Biochemist: The target is a PadR family transcriptional regulator from Flavobacteriia: MDLKENEKKELDKLKIGQLVRSMMTIILERDLISEIEIQNLLKKDYSKFNFNVIFPILKKVDKKIPLKDNLLINGNPRYYAKPIENRKTEYLLTNEWKEYNREDFMNWLKRKVSDL

The starting design is a nanobody: EVQLVESGGRLVRTGGSLRLSCAASGYTSSNYIVGWFRQAPGKEREVVAAIRSRNGITWYADSVKGRFTISRDNAKNTVYLQMNSLKPEDTAVYYCARKPYSSDGGLQAGSYDYWGQGTQVTVSS

Here is the predicted structure of the unmutated complex.
């Protein structure tokens, strides 16, 4: 899916948290990034370097513990509560978005997500 | 136009330390990545460390984590690679390179626009 100029302007109106949640849902549910890239998004060093965040962009849901506990790092919710499915695996998306992360997220979209 | 000059490469013993410098001259945007690469004889050039100019965030290859530290001095327009606990496997020509942050290609050598001439590091047994 290729973004047109009008679609880019509508995305610019969203707050960064809404933008990331919307786009990542589409990307994961429609399988628009490689398995290698999904594995990268699970890594702390990759997430820090490419997005300027502290914790991994994605986290696999551990079905052995309650969902609310999956959201926590050191007792604090660091992930959005709604899982996103890709290829029968459920992932949680970091909630660590500030407007200063917008440029990094948009650049990642351009580099890694074909036809958006 | 940007020019990059590496310095500091020399012969050191296994377990030794060495600091490489990458001095930049010329004008460019303020949002770029500097990478240190190395190339041993008969091998492809590989990235070992990278740093983002705007926020100082770093990345390291697994082979050098905990031993190498990339840093920068913005006043001197210089990036450093501190190399500790050196091994014979670290023997290579080391290059610094620069790319715009927004360009494609991640940290692969082919994505970098400007390269230095290289500096030889040799680690003896």

How does it sit on the target?

Structural biologist: Every structure and effect here is computed rather than measured, and rests on a predicted interface. Numbering is sequential along each chain, not an antibody scheme.

The binder's Ile33 in CDR1, Ala50, Arg52, Ile57 and Trp59 in CDR2, and Leu107 in CDR3 gather around target Phe49, on a helix. Binder Arg52, Arg54 and Lys65 form salt bridges with target Asp104, Glu103 and Asp45, respectively.

Biochemist: Is the interaction likely to be reinforced by Asn31Lys?

Structural biologist: No, it is predicted to be undermined. Asn31 in CDR1 only grazes target Glu103, and the lysine variant has no reliable pose. So faint a contact doesn't explain the loss.

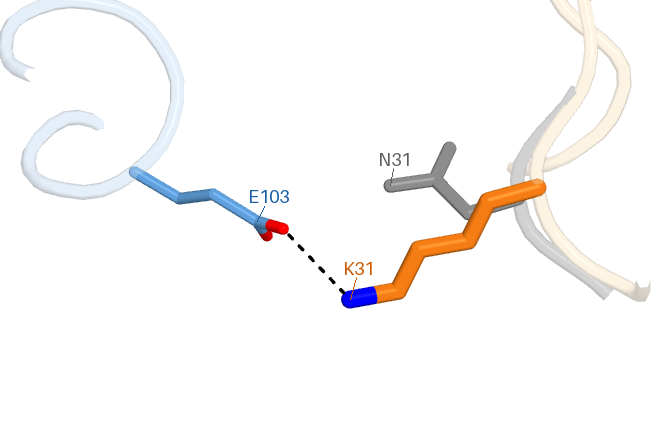
Asn31Lys near target Glu103, with the old side chain gray, the new one orange and target residues blue. The close-ups each come from a single predicted structure, whose polar contacts are dashed; the description keeps to bonds found in a majority of the models.

Biochemist: Evaluate the effect of Ala50Val, Thr58Tyr and Asp104Gln on affinity.

Structural biologist: Predicted affinity drops sharply, and the binder's placement becomes uncertain. In the baseline, Ala50 rests on target Phe49, Thr58 skims that ring, and binder Asp104 brushes target Arg111. Larger CDR2 side chains may crowd Phe49, but no substitution is isolated.

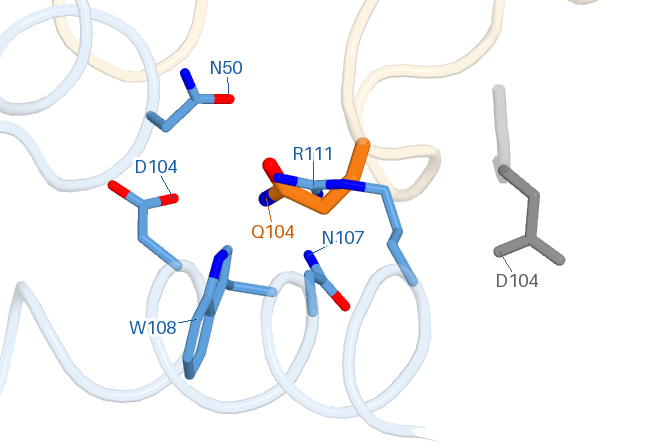
Asp104Gln laid onto the earlier pose, with target Asn50, Asp104, Asn107, Trp108 and Arg111.

Biochemist: Before I put Ile51Leu with Arg52Asn on the order sheet, does the pair hurt binding?

Structural biologist: Yes, predicted binding suffers badly, with no dependable pose. Ile51 hardly meets target Phe49, but Arg52 lies against it, hydrogen-bonds to its backbone and pairs with target Asp104. Asparagine lacks that reach and charge, which plausibly contributes.

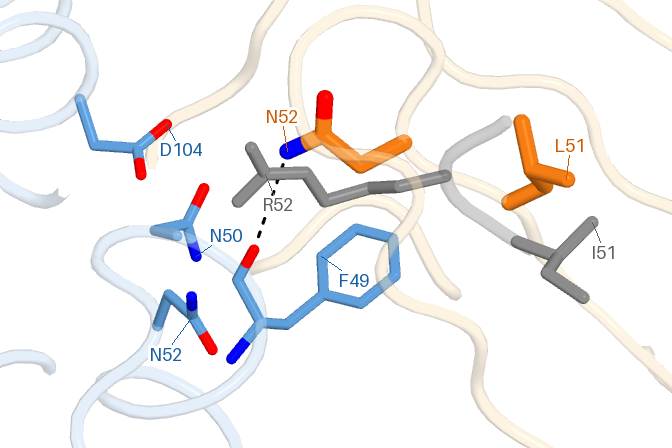
Arg52Asn and Ile51Leu, with target Phe49, Asn50, Asn52 and Asp104.

Biochemist: Would ordering Tyr101Trp with Gly106Asn give me a better binder?

Structural biologist: Yes, a better one is predicted, and both CDR3 substitutions enter the baseline. Tyr101 hydrogen-bonds to the target's Asn50 backbone and Asp104 and leans on its Asn107. Tryptophan instead lies against target Phe49 and Asn50, where its broader ring may bury more surface. Position 106 makes no lasting contact either way, though it could influence the loop's shape.

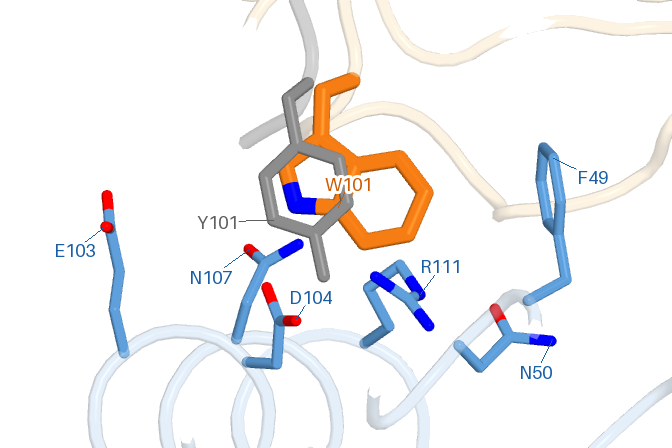
Tyr101Trp, with target Phe49, Asn50, Asp104 and Asn107.

Biochemist: Would a variant with Asn31His, Arg52Val and Trp101Asp be a stronger or weaker candidate?

Structural biologist: Much weaker, by prediction, with no convincing pose. Asn31 is peripheral, but valine cannot reproduce Arg52's salt bridge, and aspartate replaces the ring against target Phe49 with a negative charge near target Asp104. Either could be costly.

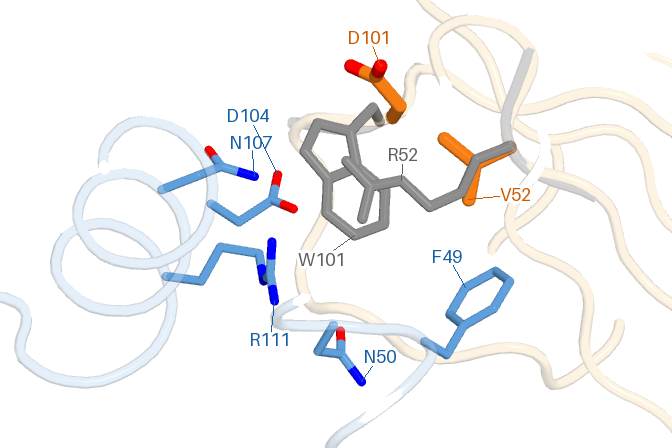
Trp101Asp and Arg52Val laid onto the earlier pose, with target Phe49, Asn50 and Asp104.

Biochemist: Is Ser103Arg likely to reinforce the interaction?

Structural biologist: No, the modelled interaction stays about the same, so the baseline keeps serine. Either residue at this CDR3 position only brushes target Arg111.

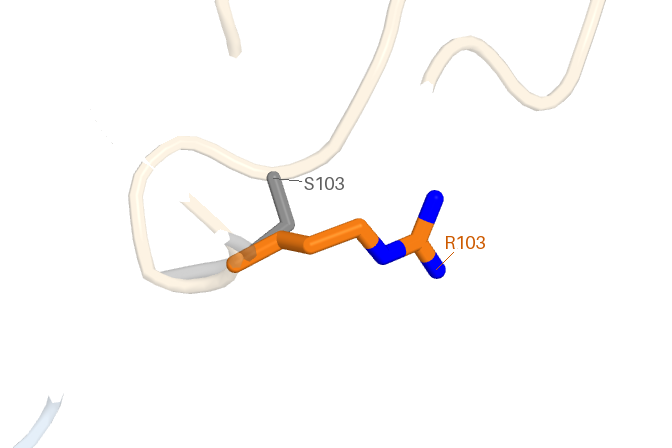
Ser103Arg, with no target residue close enough to be drawn.

Biochemist: What do Ile33Val, Arg54Lys and Ser102Glu do to affinity?

Structural biologist: Computed affinity increases, and all are carried forward. Where Ser102 skims target Arg111, glutamate lies against it and forms a salt bridge. Lys54 preserves the pairing with target Glu103, while the smaller Val33 eases off Phe49. Binder Trp101 and Ser103 also gain hydrogen bonds to target Asp104, and Ser103 meets target Asn107. Better CDR3 seating may explain the gain, but the credit can't be divided.

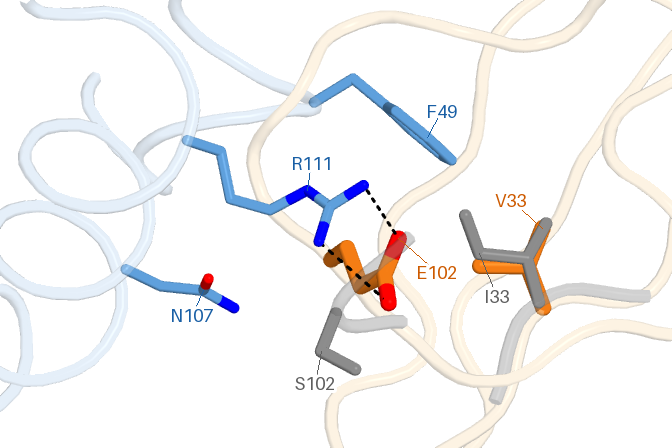
Ser102Glu and Ile33Val, with target Phe49, Asn107 and Arg111.

Biochemist: Before I order Leu107Phe, does it hurt binding?

Structural biologist: No, it is predicted to help, and it joins the baseline. Leucine contacts target Phe49, whereas phenylalanine reaches target Tyr46 too, suggesting that a ring suits this aromatic patch. Val33 settles against Phe49, and binder Asp104 gains a salt bridge with target Lys112. The gain comes despite Glu102 losing its bridge to Arg111 and Trp101 its hydrogen bond to target Asp104.

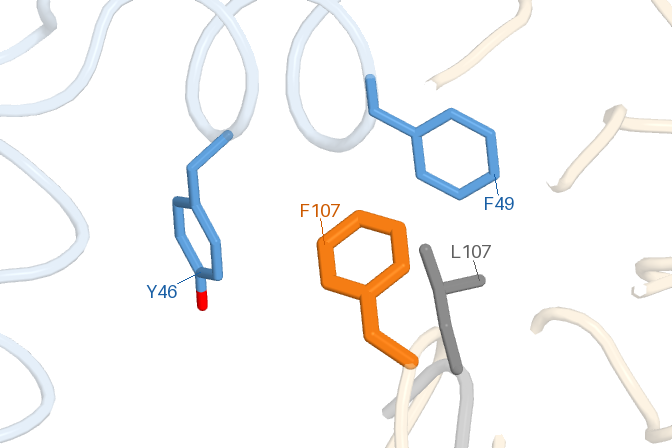
Leu107Phe, with target Tyr46 and Phe49.

Biochemist: Would Trp101Tyr, Glu102Ser and Phe107Arg give me a better binder than I have now?

Structural biologist: No, a far worse one is expected, and its pose is unresolved. Baseline Glu102 only skirts target Asn107 and Arg111, but Trp101 and Phe107 both press on Phe49. Shrinking one ring and swapping the other for a charged group probably spoils that packing.

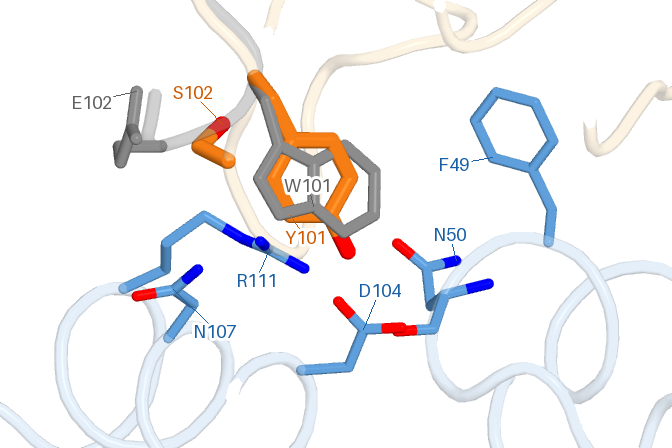
Trp101Tyr and Glu102Ser laid onto the earlier pose, with target Phe49, Asn50, Asn107 and Arg111.

Biochemist: Is Asp104Leu with Phe107Leu a stronger or weaker candidate?

Structural biologist: Weaker, the prediction suggests. Binder position 104 trades its salt bridge with target Lys112 for packing against Arg111, and Leu107 keeps target Phe49 but loses Tyr46. Binder Asn106, which in this baseline touches Phe49 and hydrogen-bonds to target Asn50, lets go of both. Phenylalanine's earlier advantage at 107 means the aspartate's share is unclear.

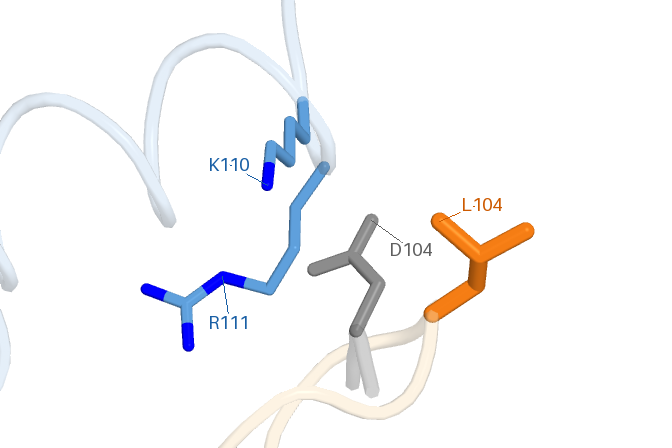
Asp104Leu, with the old binder laid onto the new pose, near target Lys110 and Arg111.

Biochemist: Is the interaction likely to be reinforced by Glu102Ile?

Structural biologist: No, it is predicted to be severely undermined. Isoleucine sits against target Arg111 more closely than glutamate does, and hydrogen bonds appear from Trp101 to target Asp104 and from the Gly105 backbone to target Asn50. Yet Asn106 again loses Phe49 and Asn50. The loop may rearrange unfavorably, though the contacts don't account for so large a drop.

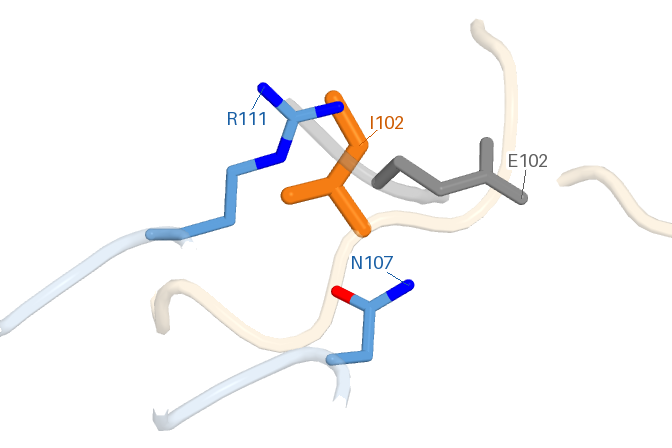
Glu102Ile, with target Asn107 and Arg111.

Biochemist: Evaluate Ser103Arg on the current baseline.

Structural biologist: Predicted affinity increases, and arginine is kept. Both side chains still only graze target Arg111, so contacts offer no explanation. Since this substitution is neutral on the earlier baseline, its value seems to depend on the intervening changes, perhaps neighboring Glu102.

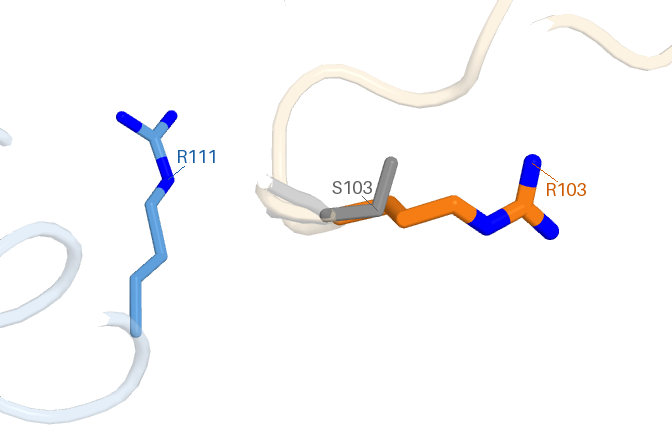
Ser103Arg, with target Arg111.

Biochemist: Before Trp101Tyr alone goes on the order sheet, does it hurt binding?

Structural biologist: Yes, modelled binding suffers, so tryptophan stays. Trp101 now lies against target Phe49, Asn50 and Arg111, and its backbone hydrogen-bonds to that arginine. Tyrosine instead hydrogen-bonds to target Asp104 and rests on Asn107. This isolates position 101 and suggests that broad packing is worth more there than a hydroxyl.

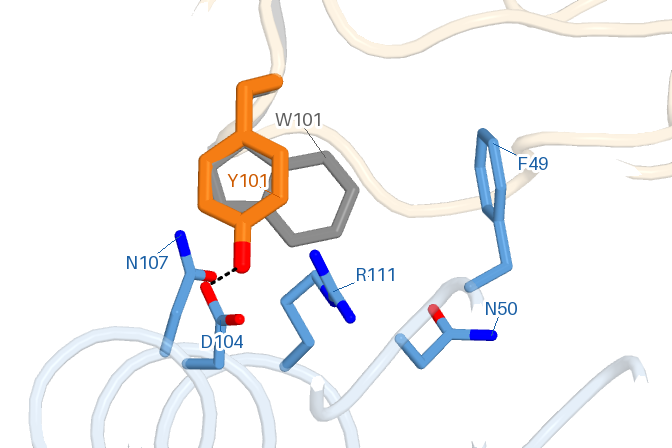
Trp101Tyr, with target Phe49, Asn50, Asp104, Asn107 and Arg111.

Biochemist: Would ordering Arg52Tyr, Ile57Glu and Asn106Ser get me a better binder?

Structural biologist: No, the prediction is far worse, with no trustworthy pose. All the replaced residues touch target Phe49. Tyrosine cannot form Arg52's salt bridge, glutamate puts charge where Ile57 provides nonpolar packing, and serine may fall short of target Asn50. Their effects can't be separated.

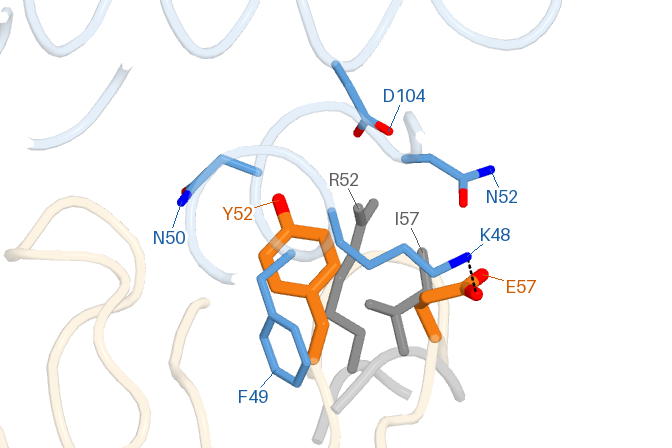
Ile57Glu and Arg52Tyr, with target Lys48, Phe49, Asn50, Asn52 and Asp104.

Biochemist: Would Ile57Gly with Trp59Met be a stronger or weaker candidate?

Structural biologist: Much weaker, as computed. Ile57 covers target Lys48, Phe49 and Asn52, a surface glycine scarcely reaches. Methionine keeps Trp59's contact with Phe49 but not with target Asp45. Binder Asn55 gains hydrogen bonds to target Lys48 and Asn52, but the salt bridges from binder Lys54 and Lys65 disappear. Removing CDR2 bulk may shift the whole binder.

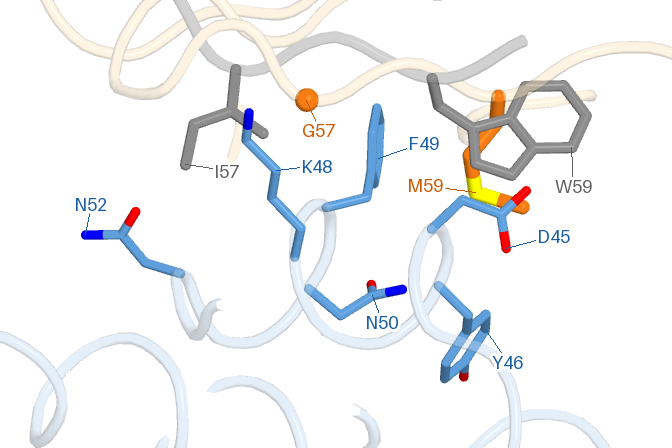
Trp59Met and Ile57Gly, with target Asp45, Lys48, Phe49 and Asn52.

Biochemist: Which design comes out best overall?

Structural biologist: The baseline carrying Ile33Val, Arg54Lys, Tyr101Trp, Ser102Glu, Ser103Arg, Gly106Asn and Leu107Phe. It is predicted to bind far better than the start, with a confidently modelled interface. Its sequence is: EVQLVESGGRLVRTGGSLRLSCAASGYTSSNYVVGWFRQAPGKEREVVAAIRSKNGITWYADSVKGRFTISRDNAKNTVYLQMNSLKPEDTAVYYCARKPWERDGNFQAGSYDYWGQGTQVTVSS

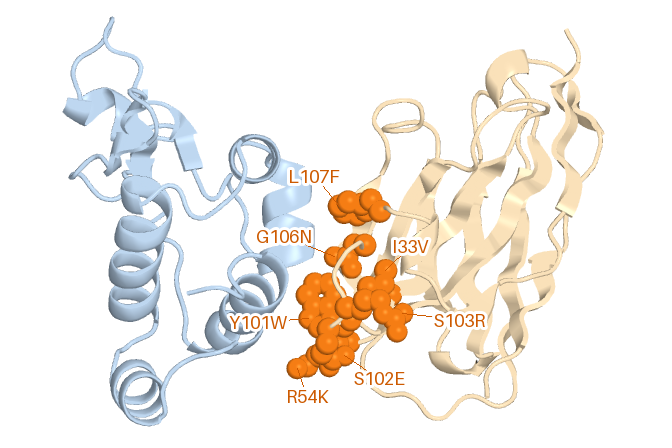
The final complex, with the target pale blue, the binder pale orange and side chains that differ from the start as orange spheres.

Biochemist: So what does this target want from a binder?

Structural biologist: The predictions favor enclosing target Phe49. On the binder, that means tryptophan at 101, phenylalanine at 107 reaching target Tyr46, bulky nonpolar Ile57 and Trp59, and compact Val33 and Ala50. Arg52 and Asn106 add packing along with polar links to target Asp104 and Asn50, respectively. Around that core, binder Lys54, framework Lys65 and Asp104 meet the opposite charges of target Glu103, Asp45 and Lys112.

Single substitutions support Trp101, Phe107, Glu102 and Arg103, although the latter two hardly touch the target. The other preferences rest on grouped substitutions or contacts alone. The predictions disfavor isoleucine at 102, and variants that replace Arg52, strip bulk from 57 and 59, or put charge at 57, 101 or 107.